The target was the methylated-DNA-[protein]-cysteine S-methyltransferase DNA binding domain-containing protein from Bacillales.

Target sequence: MTPFTEKVITVIRSIPEGQVMTYGGIARAAGSPRAARQVVRILHSMSRKYKLPWHRVVNVKGEIALADDESSSLQRLYLLGEGIVFDAKGVIDLQRYQYHPEPDEDYLLPPKE

Starting minibinder: MSLKERLVEVAERMLRAQGFAGDEEAQRYLSEAKNPPPSASDDASYLRYARRVFRKLYAYMIRARAAAQ

Co-folded model of the target and the binder:
């Protein structure tokens, strides 16, 4: 398992109940801001093994729009059960529900090169 | 706990969290998930059935909220 994959798993596990993150936000928090596609692959391959809260991951628009209607029905059910409210278009208000992981340790340490 | 029991528990939680625990139509959809047809006897077929039920439940909840505005 690569260091990036370990960080992605750690970030996803940290998402609190009733909050979400975007694929790009997870990639950024894990240290590779352009690696959103790799986050999708990690979720697909490792969510069952590591019991990841995959339902808390949404796209940049706040949509749970997996192309597969069957998967989106379960994701929606879980988020609704956690108290998230969808708007009339089925979109989650990211300003209200997006989780921002704590980055403070990097600010307290001098840059490493 | 079985897949059915697990998904029904999540749906019950969802109805409570969304303010629909006392809603008769919402409870009817929950009952459909609790009492699948014989053709939905294994986990794969039950999951396919339950997803359809939950989609209908969600559609109902959206209409009910719109009507309450």
């Amino acid at each position: 398992m690569t260091p990036f994959t370990e960080k992605v798993i750690t970030v996803i596990r940290s998402i609190p109940e009733g909050q979400v993150m975007t694929y790009g936000g997870i990639a950024r928090a894990a240290g590779s801001p352009r690696a959103a596609r790799q986050v999708v692959r990690i979720l697909h391959s490792m969510s069952r093994k590591y019991k990841l809260p995959w339902h808390r991951v949404v796209n940049v628009k706040g949509e749970i729009a997996l192309a597969d209607d069957e998967s989106s029905s379960l994701q929606r059910l879980y988020l609704l059960g956690e108290g998230i409210v969808f708007d009339a278009k089925g979109v989650i208000d990211l300003q209200r529900y997006q989780y921002h992981p704590e980055p403070d340790e990097d600010y307290l340490l001098p840059p490493k090169e | 706990m079985s897949l059915k029991e697990r998904l029904v528990e999540v749906a019950e939680r969802m109805l409570r969290a969304q303010g629909f625990a006392g809603d008769e139509e919402a409870q009817r959809y929950l009952s459909e998930a609790k009492n699948p047809p014989p053709s939905a006897s294994d986990d794969a077929s039950y999951l396919r059935y339950a997803r359809r039920v939950f989609r209908k439940l969600y559609a109902y909840m959206i209409r009910a909220r719109a009507a309450a505005q």

Every structure and effect described here came from computer prediction, not from measurement.

## Mutant 1: Y58D

The starting design was the first parent, and its Y58, on helix 3, lay against target R76 and L80. Following Y58D, predicted binding was sharply reduced. The aspartate formed a salt bridge with R76 but left L80. In this background, the charge pair apparently could not replace the ring's packing.

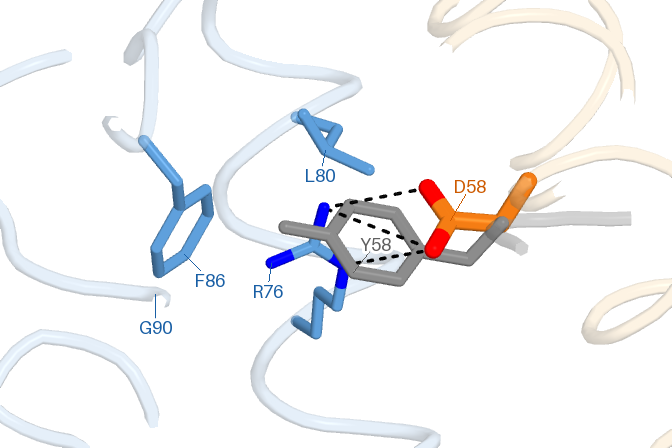
Y58D beside target R76 and L80, with the old side chain gray, the new one orange and target residues blue. Here and below, any dashes link polar atoms that lie close in one sampled model; the text follows the consensus of the predictions, so the two can differ.

## Mutant 2: L7K, A11E, R13D

On binder helix 1, L7 touched target L74, A11 grazed target L77, and R13 paired with target E17 and hydrogen-bonded to the backbone of target G81. Together, the mutations were predicted to destabilize the complex severely. The binder could not be placed reliably. Acids facing E17 and the nonpolar L77 were plausible, though inseparable, causes.

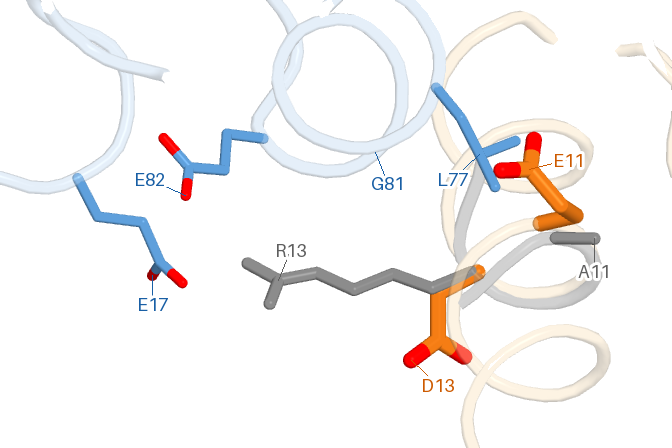
R13D and A11E overlaid on the parent's pose, near target E17, L77 and G81.

## Mutant 3: L47R

L47, on binder helix 3, rested on target L74. The L47R mutant showed a loss in predicted affinity. The arginine lay along target E70 instead and formed a salt bridge with it, probably a poor trade for the nonpolar contact, since exposed charge pairs compete with water.

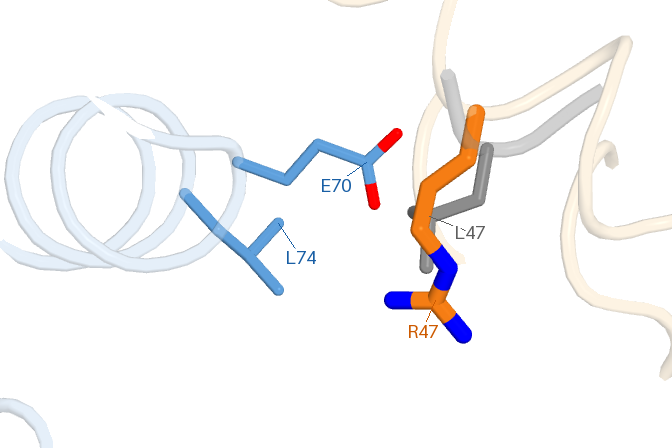
L47R with target E70 and L74.

## Mutant 4: V10D

V10, on binder helix 1, sat against target L77 and Y78. Versus the parent, V10D was predicted to be the weaker binder. The aspartate kept L77 but lost Y78, and binder R13 stopped packing against target G81, although binder Y58 gained backbone hydrogen bonds to target S73 and L77. Putting a charge on a hydrophobic patch likely outweighed those gains.

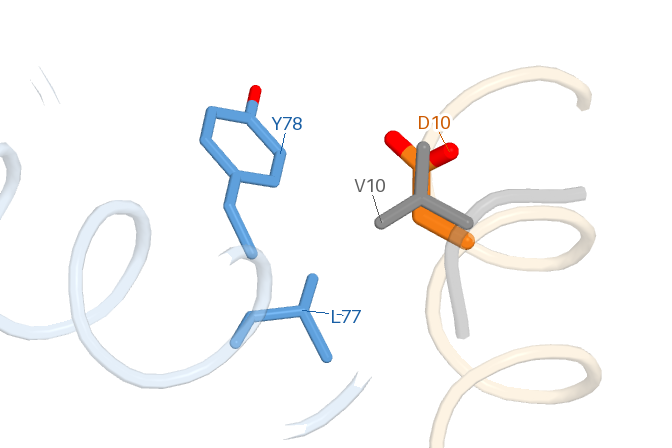
V10D with target L77 and Y78.

## Mutant 5: A11F

A11, on binder helix 1, only just reached target L77. Following A11F, predicted binding was enhanced, and this mutant became the parent. The ring settled against L77, and binder F54 added contacts with target S73, R76 and L80, while binder R13 and A17 eased off target G81. The larger side chain probably filled spare room and helped seat helix 3.

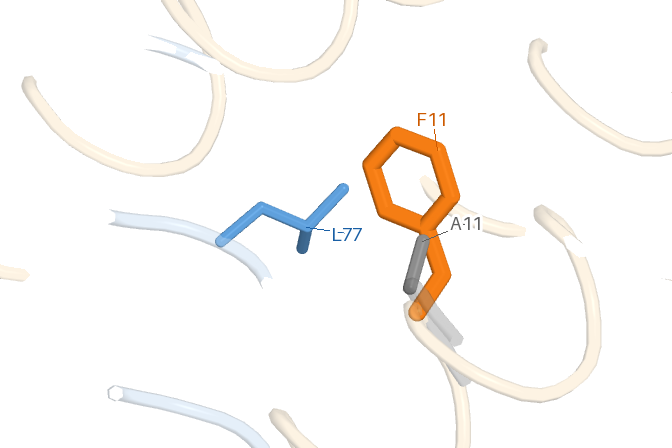
A11F next to target L77.

## Mutant 6: F11I, R13Y, R51D

Binder F11 touched target L77, binder R13 paired with target E17, and R51 on helix 3 lay against target E70 and S73. The combination strongly destabilized the modelled complex. No dependable binding geometry emerged. Losing the ring, losing the salt bridge and placing an acid beside E70 could each have contributed.

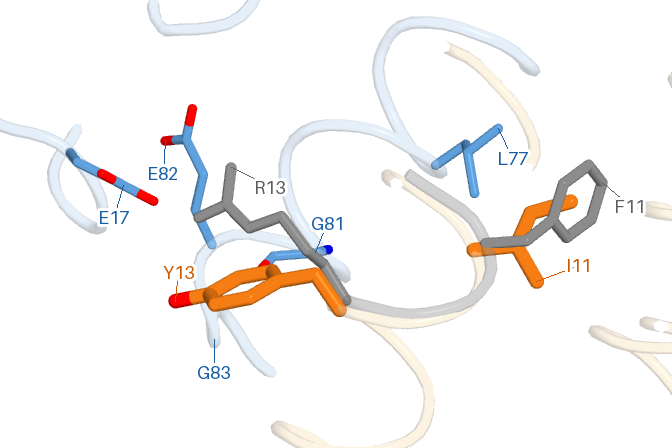
R13Y and F11I overlaid on the parent's pose, near target E17, L77 and G81.

## Mutant 7: Q18N

Q18, on binder helix 1, hydrogen-bonded to the backbone of target L80 and I84 and leaned on L80. Q18N gave a large loss in predicted affinity, leaving the binder's position uncertain. Asparagine keeps the amide but is one methylene shorter, so it probably could not reach those relatively fixed backbone groups.

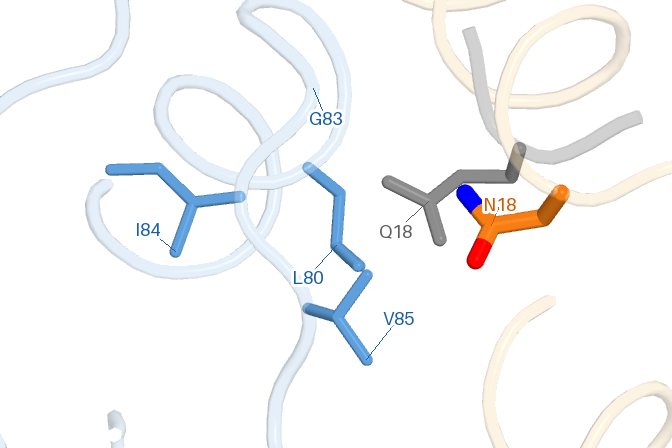
Q18N with target L80, G83, I84 and V85.

## Mutant 8: V10F, M14W, R65I

On binder helix 1, V10 touched target L77 and Y78, and M14 touched target L77 and L80. R65, on helix 3, brushed target V85. The computed outcome was a much less stable complex, with no trustworthy placement of the binder. Two bulky rings may have overcrowded the surface around L77, although none of these mutations was tested alone.

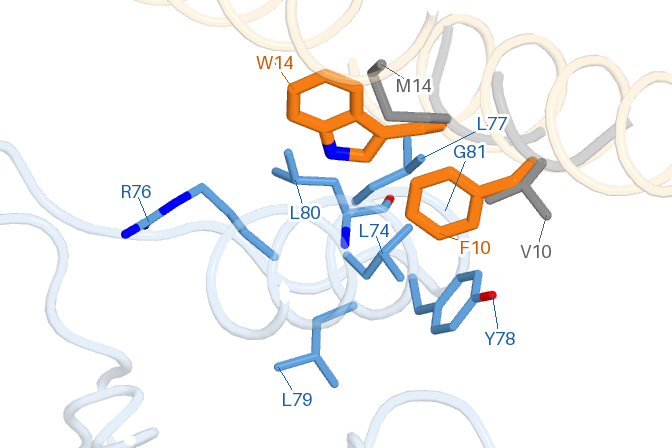
V10F and M14W overlaid on the parent's pose, near target L77, Y78 and L80.

## Mutant 9: R51N

R51, on binder helix 3, lay across target E70 and S73 without forming a salt bridge. R51N brought a gain in predicted affinity and joined A11F in the parent. The asparagine hydrogen-bonded to S73, while binder L47 came away from target L74. A compact amide with a defined partner seemed to suit this polar spot better than a long, flexible chain.

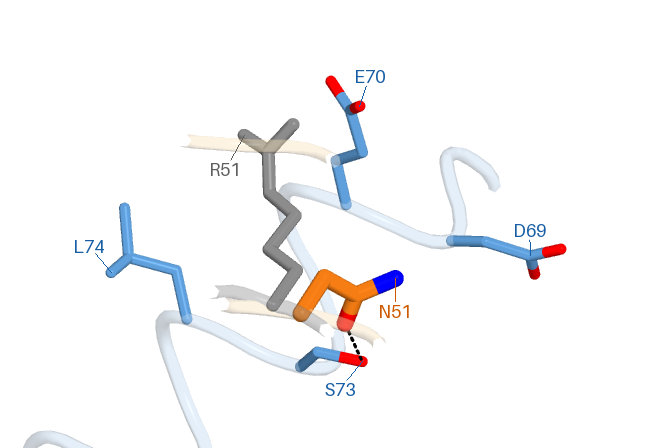
R51N with target D69, E70, S73 and L74.

## Mutant 10: R13Y, Q18M, F54M

Binder R13 engaged target E17 and G81, binder Q18 held the target backbone at L80 and I84, and F54 on helix 3 covered target S73, R76, L77 and L80. Against the parent, this mutant was predicted to bind far more weakly. Its contacts could not be assigned reliably. Removing a charge, an amide and a broad ring together presumably left too little support.

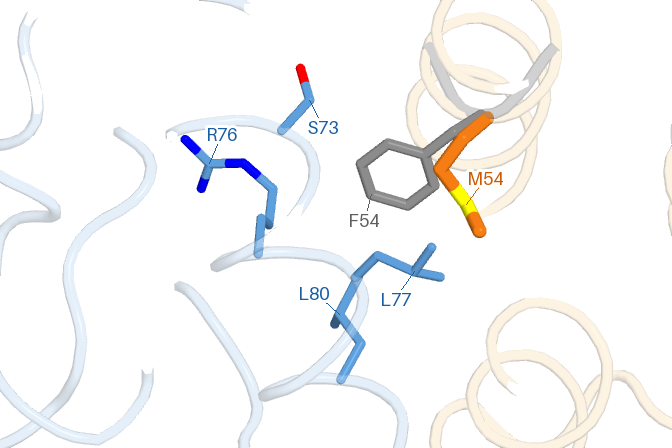
F54M overlaid on the parent's pose, among target S73, R76, L77 and L80.

## Mutant 11: A17V, E25R, Y58E

In this parent, A17 on helix 1 touched target G81, E25 on helix 2 had no lasting target contact, and Y58 lay against target R76 and L80. Following these mutations, modelled binding was reduced. Binder V17 met target G83 instead, and binder R25 stayed unengaged. Binder E58 traded the ring's packing for a salt bridge with R76, as in mutant 1, making it a plausible but unproven cause.

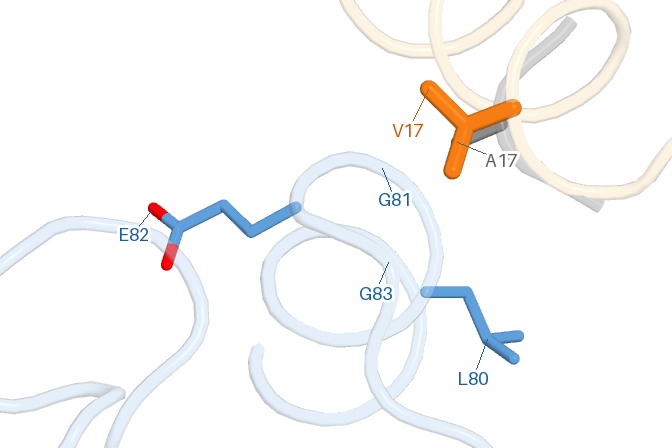
A17V with target L80, G81, E82 and G83.

## Mutant 12: M14Q

M14, on binder helix 1, stretched over target L77, L80 and G81. M14Q was predicted to destabilize the complex greatly, and no clear docking arrangement remained. Glutamine is about as long as methionine, so the likely problem was a polar amide on a nonpolar surface.

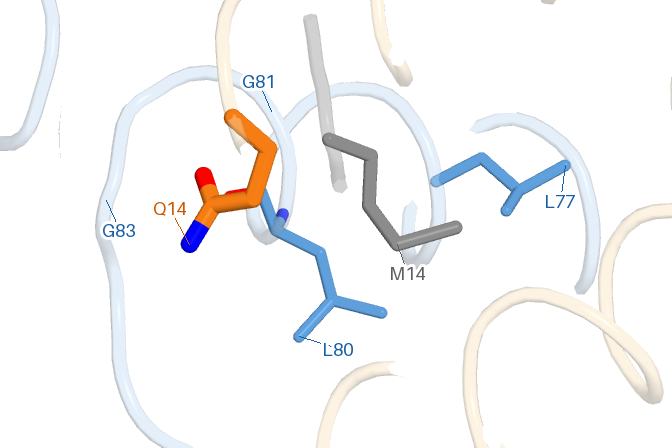
M14Q with target L77, L80 and G81.

## Mutant 13: F11M, Q18N, Y58L

Binder F11 contacted target L77, binder Q18 bonded to the backbone of target L80 and I84, and binder Y58 covered target R76 and L80. The mutant showed a steep loss in computed affinity and could not be positioned with confidence. Q18N had done the same alone, so this revealed little about the other two mutations.

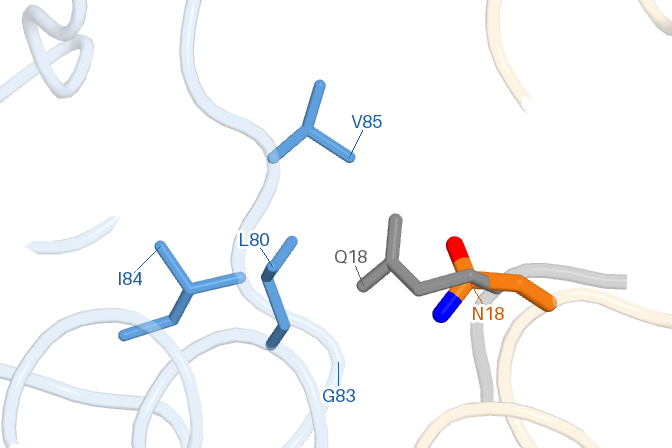
Q18N near target L80 and I84.

## Mutant 14: V10L, R55H, Y58D

Binder V10 touched target L77 and Y78. On helix 3, R55 formed a salt bridge with target D69, and Y58 rested on target R76 and L80. The combination stabilized the predicted complex, and all three mutations were carried into the parent.

Binder L10 kept both hydrophobic partners, H55 hydrogen-bonded to target D69 and S73, and D58 both packed and paired with target R76. Binder N51 added a hydrogen bond to D69 and contact with target E70, while binder M14 lost target G81. Y58D had been very costly alone in the starting design, so its effect probably depended on its neighbours, or the other mutations outweighed it.

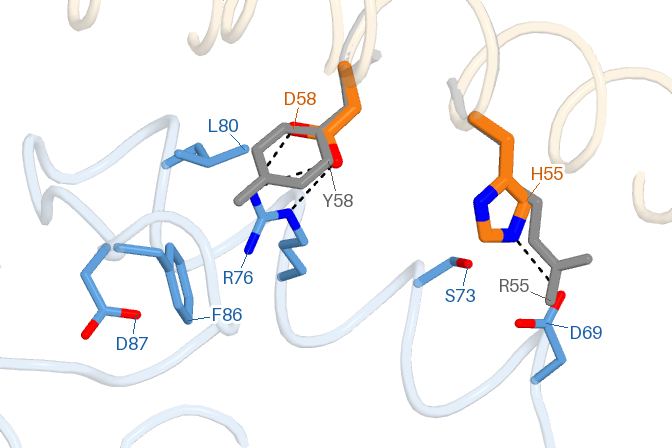
Y58D and R55H with target D69, S73, R76 and L80.

## Mutant 15: L47K

By now L47, on binder helix 3, only skimmed target E70. L47K produced essentially no change in predicted affinity and was not kept. The lysine made similarly faint contact. Unlike in mutant 3, there was no packing against target L74 to lose, which may explain the tolerance.

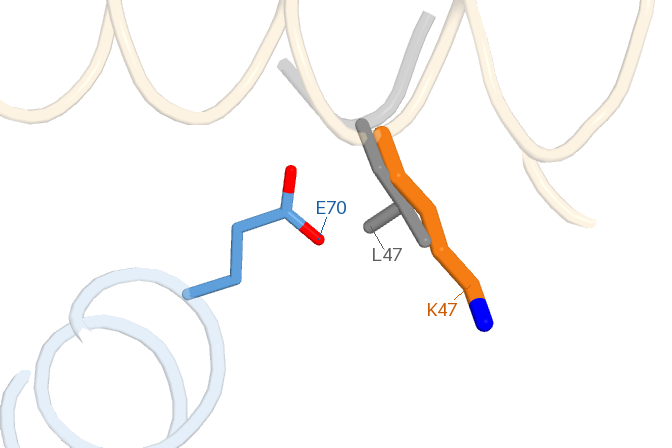
L47K next to target E70.

## Mutant 16: I62Y

I62, on binder helix 3, had marginal contact with target R76. Versus the parent, I62Y was predicted to be about an equally good binder, so the parent stayed. The tyrosine reached target A88, but that peripheral contact apparently added little.

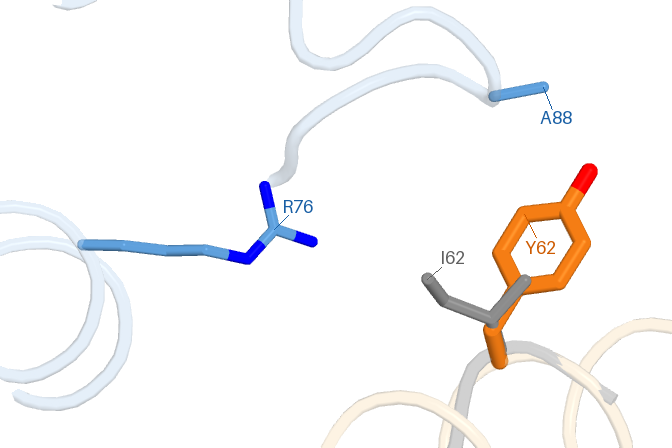
I62Y with target R76 and A88.

## Mutant 17: L10N

L10, on binder helix 1, nestled against target L77 and Y78. Following L10N, predicted binding was greatly reduced, and the binder had no well-defined placement. Like V10D, this suggested that the patch needed a nonpolar partner, even when the polar alternative carried no charge.

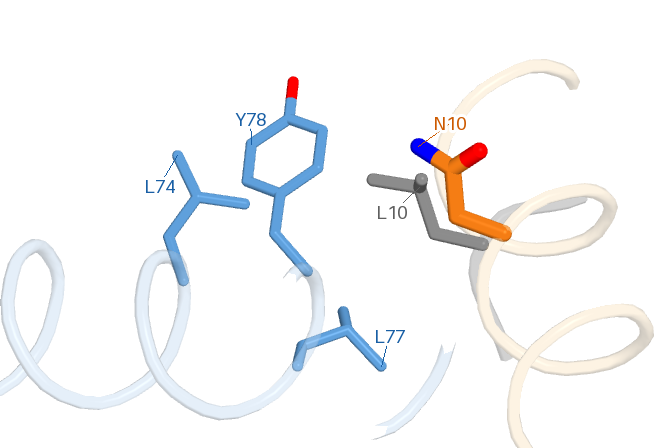
L10N overlaid on the parent's pose, near target L74, L77 and Y78.

## Mutant 18: F11G

F11, on binder helix 1, pressed against target L77. F11G heavily destabilized the modelled complex. Glycine hardly reached L77, binder F54 lost target S73 and R76, and binder N51 lost target E70. This mirrored A11F and suggested that the ring helped position helix 3, though glycine may also have loosened helix 1.

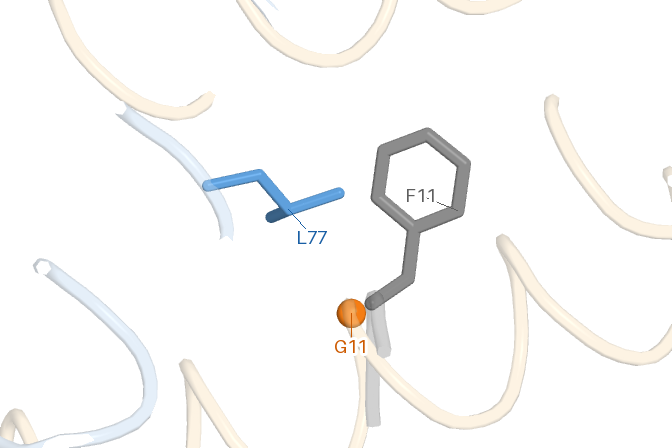
F11G next to target L77.

## Mutant 19: L7D, A17G, N51W

Binder L7 grazed target L74 and L77, binder A17 touched target G81, and binder N51 hydrogen-bonded to target D69 and S73 while contacting E70. The mutant showed a large loss in predicted affinity. Binder D7 made no lasting contact, and G17 only faint ones. Binder W51 spread over target E70, S73, L74 and L77, but the hydrogen bonds from positions 51 and 55 vanished, and binder M14 lost L77. The bulky ring may have disrupted the polar network, though its effect was not isolated.

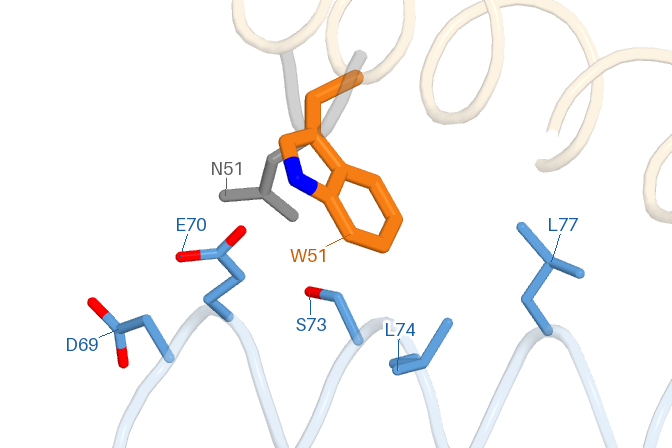
N51W with target D69, E70, S73, L74 and L77.

## What this target wanted from a binder

The best design was mutant 14, carrying V10L, A11F, R51N, R55H and Y58D. It was predicted to bind far better than the start.

Final sequence: MSLKERLVELFERMLRAQGFAGDEEAQRYLSEAKNPPPSASDDASYLRYANRVFHKLDAYMIRARAAAQ

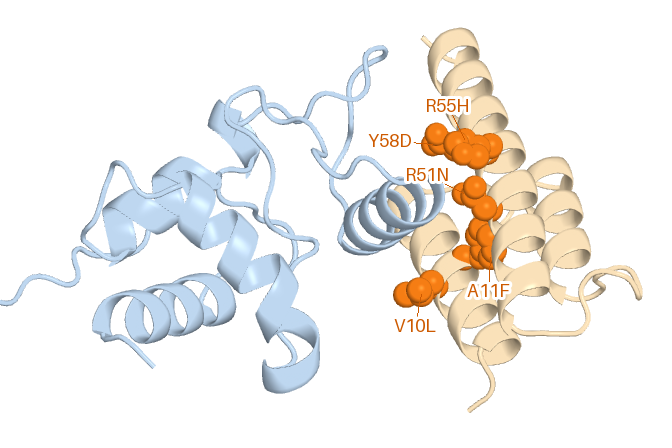
The final complex, with the target pale blue, the binder pale orange and side chains that differ from the start as orange spheres.

The predictions favored hydrophobic cover for target L77, Y78 and L80: an aliphatic residue at binder position 10, phenylalanine at 11 and methionine at 14. Beside these, they favored glutamine at 18, long enough to reach the target backbone. Binder F54 supplied broad packing and binder R13 paired with target E17, although neither was mutated alone.

Facing target D69 and S73, the predictions favored compact hydrogen-bonding side chains, namely asparagine at binder position 51 and, as part of a combination, histidine at 55. Aspartate at 58, paired with target R76, was favored only within that same combination.

They disfavored polar residues at 10 or 14, glycine at 11, a shorter amide at 18, and trading nonpolar packing for a salt bridge with no other change. Large aromatics at 10, 14 and 51 were suspect, though tried only alongside other mutations, and changes at 47 and 62 offered no predicted gain.